# Minibinder design against a glyoxalase family protein

The target was a glyoxalase/bleomycin resistance/dioxygenase family protein from Eubacteriales.

Target sequence: MRIKGIDHVTINLKDVARSLWFYGELLGFERLPDVDMGDHLLRYFALPGGGRLELTEYRYETADCGDTATDKGRARHLAFEVEDVYALEKKLTDAGYLFHVPVSHVEKLGFSGGLTRDPNGFELEFLQYD

Starting binder sequence: GKLTMKEQVELAIKYVKDRMEEEDGKAAEKKALSKLDKVNPNDVNEFKYVLYLIEGIAKEHGVDTSLVDKILKEFDQ

Backbone model:
């Protein structure tokens, strides 16, 4: 018996329409059909290489999470490998998504990468291996 | 009479298309209308998504976004 891979990763939505645009148009992920669960709607994107991004829209008020990246037990960020991380940084910055950790080369890890936040405040890493 | 959400988005698409170079405008319109045709008519976030798409194209081409921004504010209820 073995785990076959990652099926999906879930982000709870704060800004639904901006997130659909961000992941679908800005990042270029393929939109998949929604699934309506009654009190929440699941919106899906196919991830390059396999698996799905699941965006959850609750139909009732929920709390905003804090922005403390180092709290114990926090799932901190998703990291995406990209073909040209400096070009991606420019594209996202031009769209108003500044990198709180600017793209730079990380010698110990053998890639260039940086950190930003999606429309929900969820931290994203983008990287390009040497 | 009062325009539907779809009709308001179509107005925004035409506004931006008409203020672009002809071939760029045709491409932008085709892309935006293709997305709009697939929108769930009961989901305002789908219409806003298309508005953000055309807004982004307008900004890339130096086209005024005031109509798009007005419609977005009206959809934000």
């Amino acid at each position: 018996m073995r785990i076959k891979g990652i099926d999906h990763v879930t982000i709870n939505l704060k800004d639904v329409a901006r997130s659909l645009w961000f992941y679908g148009e800005l990042l270029g992920f393929e939109r998949l059909p929604d699934v309506d669960m009654g009190d929440h709607l699941l919106r899906y994107f196919a991830l390059p290489g396999g698996g799905r991004l699941e965006l959850t829209e609750y139909r009732y008020e929920t709390a905003d999470c804090g922005d403390t990246a180092t709290d114990k037990g926090r799932a901190r960020h998703l990291a995406f490998e990209v073909e040209d991380v400096y070009a991606l940084e420019k594209k996202l910055t031009d769209a108003g998504y500044l990198f709180h950790v600017p793209v730079s080369h990380v010698e110990k890890l053998g890639f260039s990468g940086g950190l930003t936040r999606d429309p929900n405040g969820f931290e994203l890493e983008f990287l390009q291996y040497d | 009479g009062k325009l539907t959400m779809k009709e308001q988005v179509e107005l925004a698409i035409k506004y931006v298309k008409d203020r672009m170079e002809e071939e760029d405008g045709k491409a932008a319109e085709k892309k935006a209308l293709s997305k709009l045709d697939k929108v769930n008519p009961n989901d305002v976030n789908e219409f806003k998504y298309v508005l953000y798409l055309i807004e982004g194209i307008a900004k890339e081409h130096g086209v005024d976004t005031s109509l798009v921004d007005k419609i977005l504010k009206e959809f934000d209820q």

All structures and effects on binding described here were computed rather than measured, and may be mistaken.

## Binder helix 3 beside the target's Trp21

The first design made the change Gly56Ser in binder helix 3, where glycine had no lasting contact with the target. Predicted binding was essentially unchanged, and the starting sequence remained the working design. The serine lay against the target's Trp21 and hydrogen-bonded to it, apparently to little benefit.

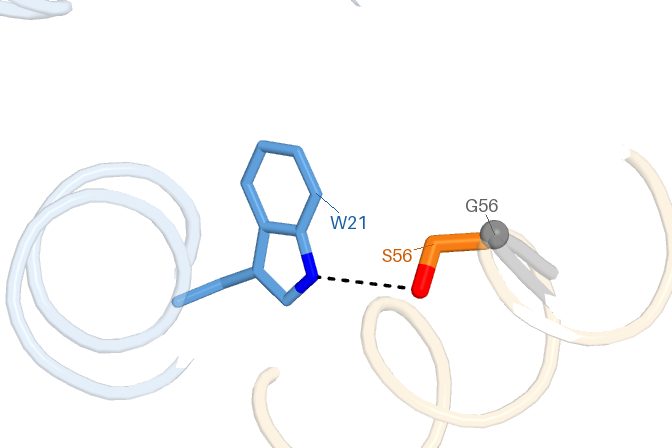
Gly56Ser beside the target's Trp21, with the old residue in gray, the new one in orange and the target in blue. Here and below, any dashes link polar atoms that lie close in one sampled model; the text follows the consensus of the predictions, so the two can differ.

Tyr49His replaced a helix 3 tyrosine that rested on the target's Leu20, Trp21 and Glu25 and hydrogen-bonded to that glutamate. The design ranked far lower. No reliable bound pose emerged, perhaps because the smaller, more polar histidine ring covered the leucine and tryptophan poorly.

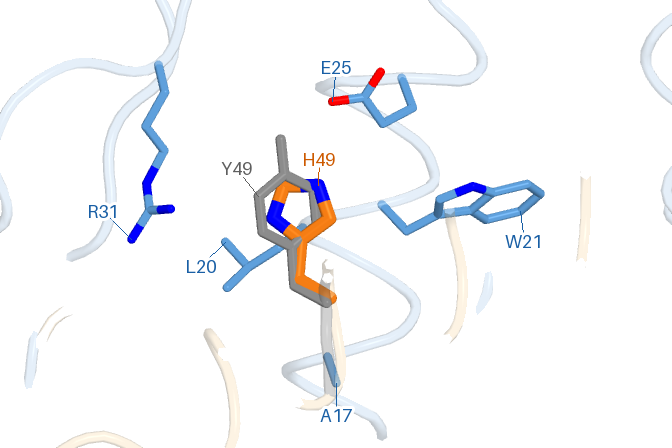
Tyr49His with the target's Ala17, Leu20, Trp21, Glu25 and Arg31.

Asp43Asn/Lys48Asp/Tyr49Ile altered the same tyrosine, a loop aspartate salt-bridged to the target's Arg43, and a lysine lying on the target's Ala17. Predicted binding was much weaker, and again the binder could not be placed with confidence. Losing the ring may have mattered, but its effect could not be separated from those of the altered charges.

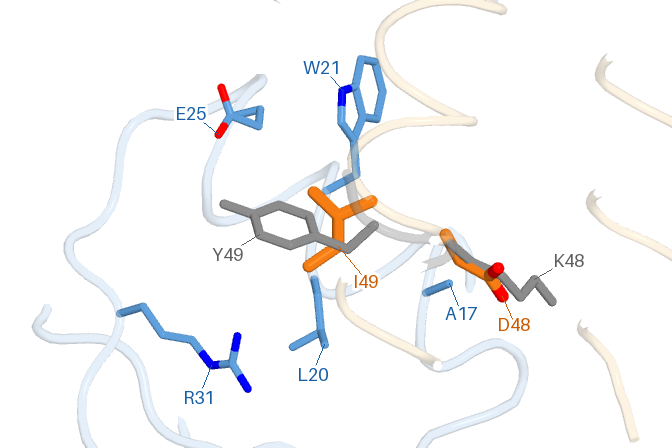
Tyr49Ile and Lys48Asp near the target's Ala17, Leu20, Trp21 and Glu25.

Tyr49Phe removed only the hydroxyl that bonded to the target's Glu25. The modelled interface improved, and this became the working design. Phenylalanine still covered the target's Leu20, Trp21 and Glu25, although binder Asn45 lost contact with target Ala17. This suggested that the large ring mattered more than the hydrogen bond, which may not have repaid the cost of stripping water from its partners.

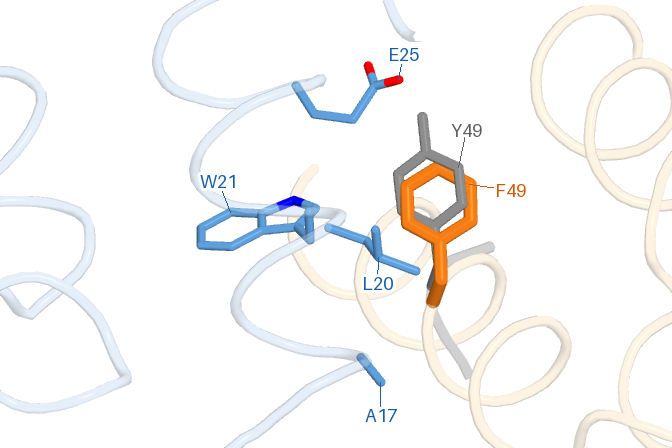
Tyr49Phe against the target's Ala17, Leu20, Trp21 and Glu25.

Phe49Tyr/Glu55Arg/Phe75Leu restored the hydroxyl, reversed a charge paired with the target's Arg18, and altered a helix 4 residue outside the interface. It came out behind in the prediction. Binder Tyr49 regained its bond to target Glu25, and binder Tyr52 gained one to target Arg18, but neither Arg55 nor Leu75 held a target contact. The lost salt bridge and the return to tyrosine were both plausible costs.

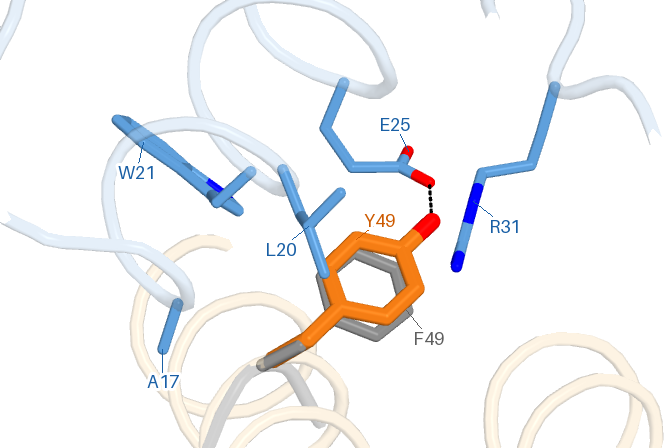
Phe49Tyr with the target's Ala17, Leu20, Trp21, Glu25 and Arg31.

## Binder helix 2 and the target's Glu25

Lys35Arg/Phe49Tyr/Gly56Ser exchanged a helix 2 lysine salt-bridged to the target's Glu25, along with the ring over Leu20 and Trp21 and the contact-free glycine. The combination was predicted to boost binding and replaced the Phe49 variant as the working design.

Arg35 kept the salt bridge, Tyr49 hydrogen-bonded to the same glutamate, Ser56 leaned on target Trp21, and binder Asn45 again met target Ala17. Serine alone had been neutral and tyrosine had trailed phenylalanine, so arginine, with its broad charged group, was a plausible contributor. It was never tested alone, however, and the changes may have worked together.

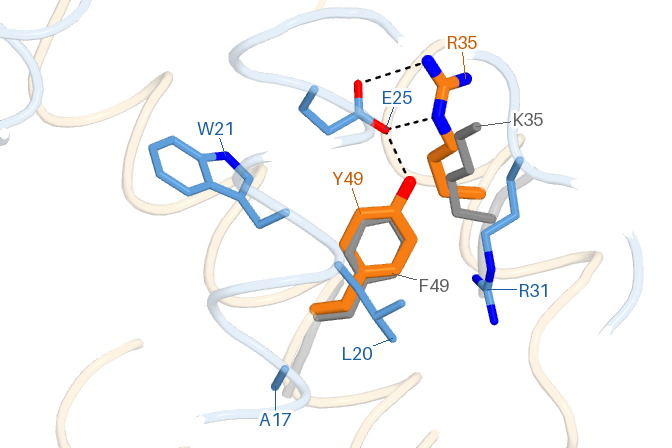
Phe49Tyr and Lys35Arg around the target's Leu20, Trp21 and Glu25.

Lys31Phe replaced the other helix 2 residue salt-bridged to the target's Glu25. Predicted binding was weaker. The phenylalanine only grazed the glutamate, and binder Asn45 slipped off target Ala17. A neutral ring probably offered little in exchange for the lost charge pair.

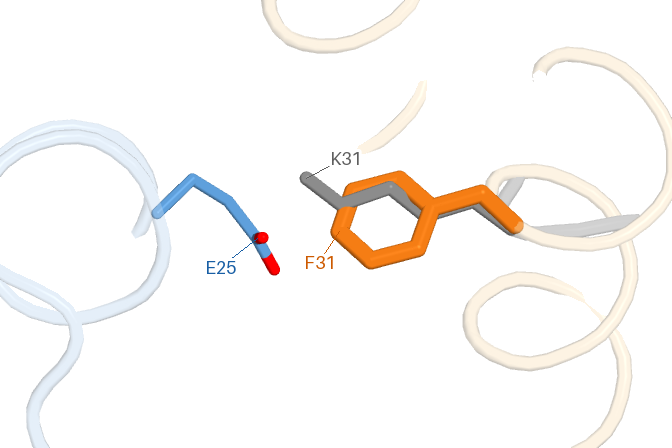
Lys31Phe beside the target's Glu25.

Arg35Tyr put a ring in place of the arginine paired with that same glutamate. The modelled interface deteriorated sharply. Tyrosine both touched and hydrogen-bonded to the target's Glu25, which suggested that contact alone could not substitute for a positive charge here.

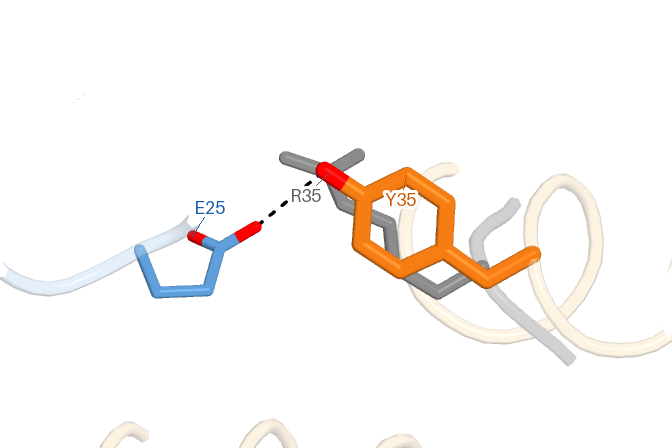
Arg35Tyr beside the target's Glu25.

## Along binder helix 3

Phe47Leu changed a helix 3 residue that had no sustained contact with the target. The design ranked higher and was carried forward as the working design. Leucine did not engage the target either, but binder Arg35 now lay against target Glu25, and binder Asp43 was no longer close to the like-charged target Asp34. Binder Asn45 lost its contact with target Ala17. A small shift in the binder's own packing may have been responsible, though no direct contact explained the gain.

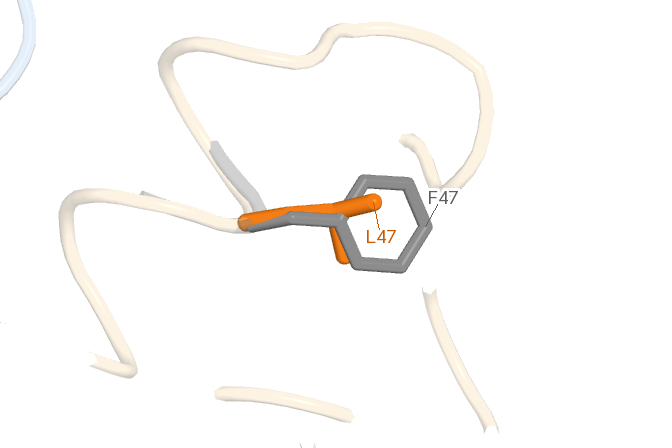
Phe47Leu, with no target residue near enough to be drawn.

Lys48Leu/Ile54Val/Glu55Arg altered the lysine on the target's Ala17, an isoleucine with no regular target partner, and the glutamate paired with the target's Arg18. Together these were predicted to diminish binding. Leu48 kept the alanine contact and Val54 stayed out of the interface, while Arg55 brought a positive charge close to Arg18. Turning attraction into repulsion was the likeliest cost, although it was not isolated.

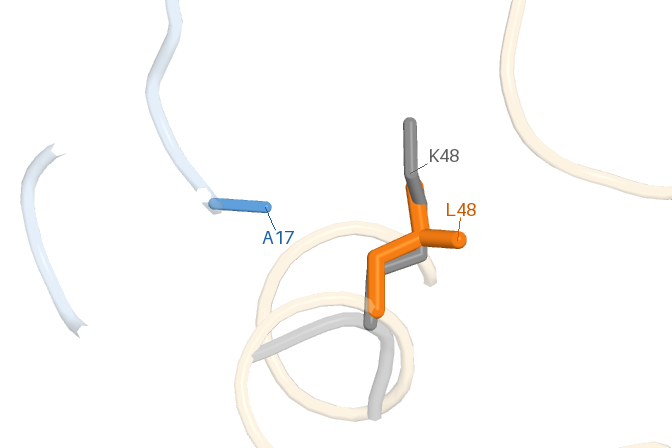
Lys48Leu next to the target's Ala17.

In Asn45Met/Tyr52Gln/Glu55Lys, the outgoing asparagine had touched target Val16 and hydrogen-bonded to target Glu57. The tyrosine had spanned the target's Ala17, Arg18 and Trp21, and the glutamate had paired with Arg18. This design fell far behind in the prediction and yielded no trustworthy pose. Removing a polar anchor, a broad ring and a complementary charge at once probably left too little to seat helix 3.

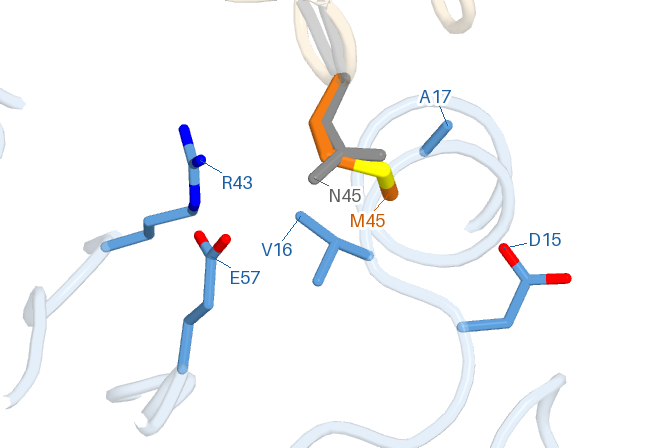
Asn45Met, laid onto the earlier design's pose, with the target's Asp15, Val16, Ala17, Arg43 and Glu57.

Tyr49Leu/Leu53Ala/Ser56Arg replaced the ring over the target's Leu20, Trp21 and Glu25, a leucine touching Glu25, and the serine, which by now also hydrogen-bonded to Trp21. Predicted binding was far weaker. Leu49 still reached Leu20 and Trp21 but not Glu25, Ala53 lost touch with the target, and Arg56 merely brushed Glu25. The salt bridges from binder Lys31 and Glu55 vanished too, as did the close packing of Arg35, so the changes may have disturbed how the whole binder sat.

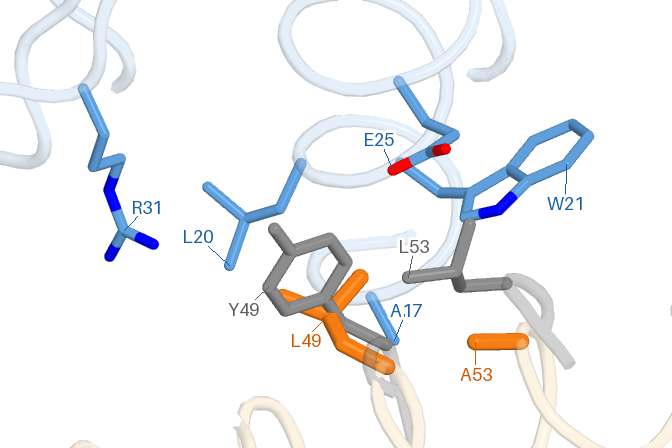
Tyr49Leu and Leu53Ala facing the target's Leu20, Trp21 and Glu25.

## Binder helix 1

Met5Gln changed a helix 1 residue with no persistent target contact. The ranking hardly moved, and the working design kept methionine. Glutamine also stayed out of the interface, which probably explained the indifference.

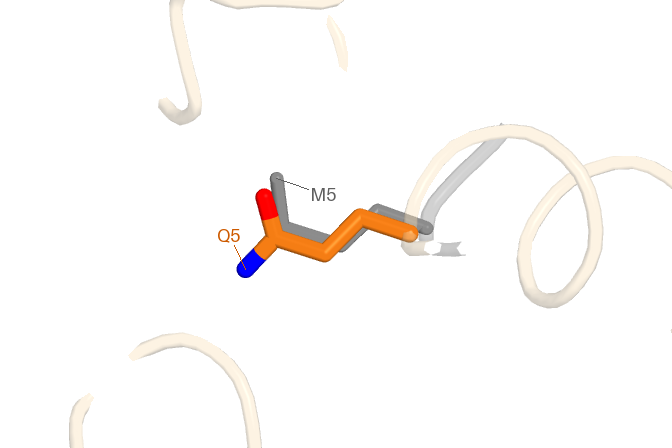
Met5Gln, with no target residue close enough to show.

## The salt bridges and their neighbors

Lys31Glu/Glu46Asp/Glu55Leu changed the binder's partners for, respectively, target Glu25, target Arg31 and Arg43, and target Arg18. The design ranked much lower. Asp46 preserved the arginine pairings and, like the glutamate before it, sat near target Asp34. Binder Glu31, however, faced a like charge in Glu25, and Leu55 found no partner. Binder Asp43 also drew near Asp34 again, and Ser56 lost its hydrogen bond to target Trp21. The charge changes at positions 31 and 55 seemed likelier causes than the shortening at 46.

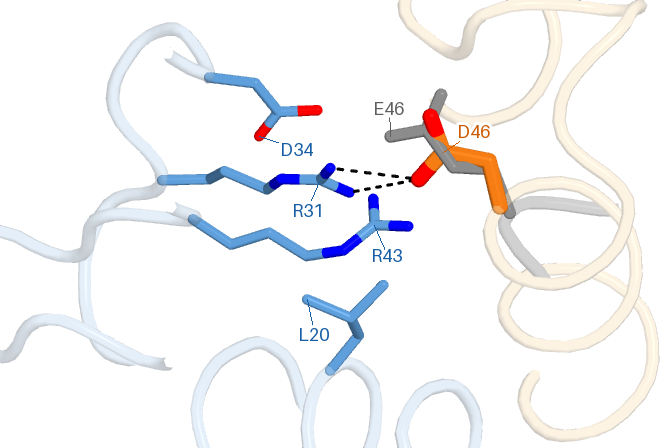
Glu46Asp among the target's Leu20, Arg31, Asp34 and Arg43.

Arg35Gln/Leu53Ile/Glu55Ile replaced the arginine and leucine that met the target's Glu25 and the glutamate that met its Arg18. The modelled interface deteriorated. Ile53 still touched Glu25, but Gln35 and Ile55 made no stable target contacts. Binder Tyr49 also let go of Glu25, and Ser56 no longer hydrogen-bonded to target Trp21. The missing salt bridges probably contributed, though the branched isoleucine at 53 may also have displaced its neighbors.

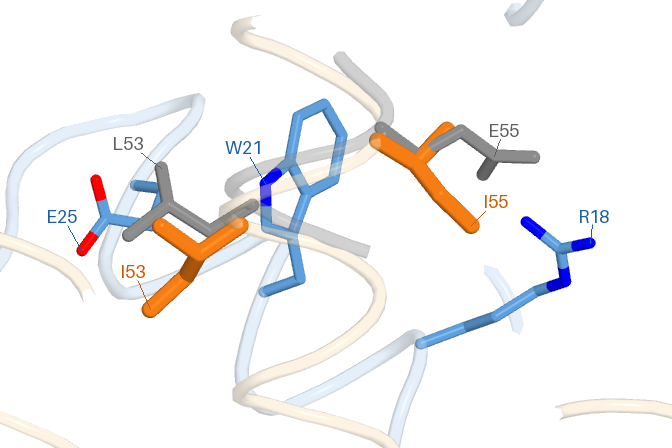
Leu53Ile and Glu55Ile with the target's Arg18, Trp21 and Glu25.

Lys48Glu/Tyr49Leu/Leu53Phe altered the lysine on the target's Ala17, the tyrosine across its Leu20, Trp21 and Glu25, and the leucine against Glu25. It came out far behind in the prediction. Glu48 kept the Ala17 contact, Leu49 reached only Leu20 and Trp21, and Phe53 settled on Trp21 instead of Glu25. As in the other Leu49 design, binder Lys31 and Glu55 lost their salt bridges and Arg35 its close packing. In this combination, a ring at 53 apparently could not stand in for one at 49.

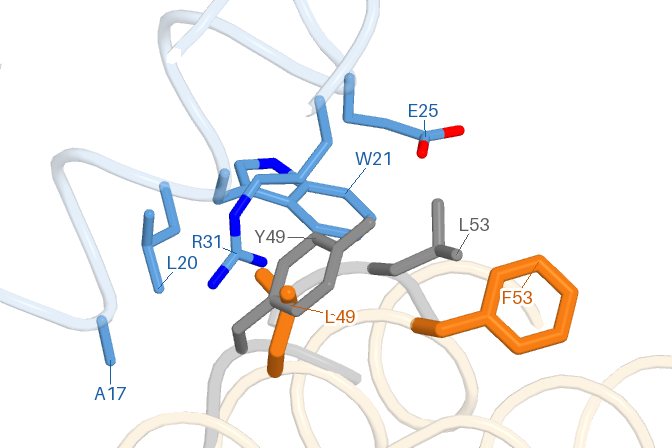
Tyr49Leu and Leu53Phe with the target's Ala17, Leu20, Trp21 and Glu25.

## The interface as a whole

The best design overall carried Lys35Arg/Phe47Leu/Gly56Ser relative to the start. It ranked far higher than the starting binder, and its interface was predicted with confidence.

Final binder sequence: GKLTMKEQVELAIKYVKDRMEEEDGKAAEKKALSRLDKVNPNDVNELKYVLYLIESIAKEHGVDTSLVDKILKEFDQ

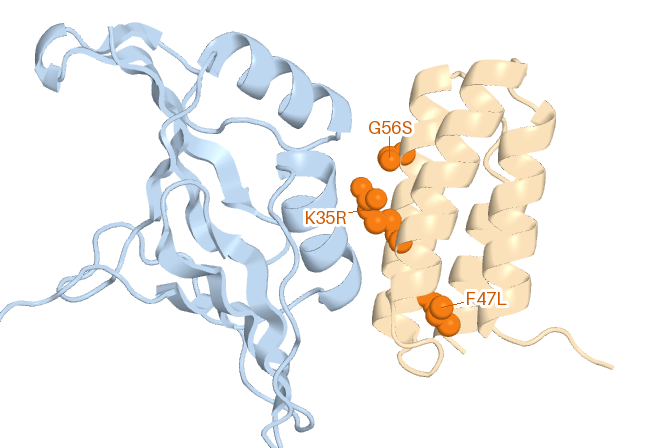
The final complex, with the target in pale blue, the binder in pale orange and side chains that differ from the start as orange spheres.

The predictions favored a large aromatic ring at binder position 49, lying over the target's Leu20, Trp21 and Glu25. Phenylalanine beat tyrosine in the only direct comparison but was not tried in the final background. Binder Tyr52 and Leu53 extended this packing, while Asn45 and Lys48 met the target's Val16 and Ala17, though none of these was changed alone. Leucine was preferred to phenylalanine at 47, apparently indirectly, and serine at 56 was neutral by itself.

Around that patch, the predictions favored complementary charge: binder Lys31 and Arg35 for target Glu25, binder Glu55 for target Arg18, and acidic residues at binder positions 43 and 46 toward the target's Arg31 and Arg43. The evidence was clearest for the positive charges on helix 2, since the acidic positions were varied only in combinations. The changes to avoid, as predicted, were histidine or an aliphatic residue at 49, loss of the positive charge at 31 or 35, and a neutral or positive residue at 55.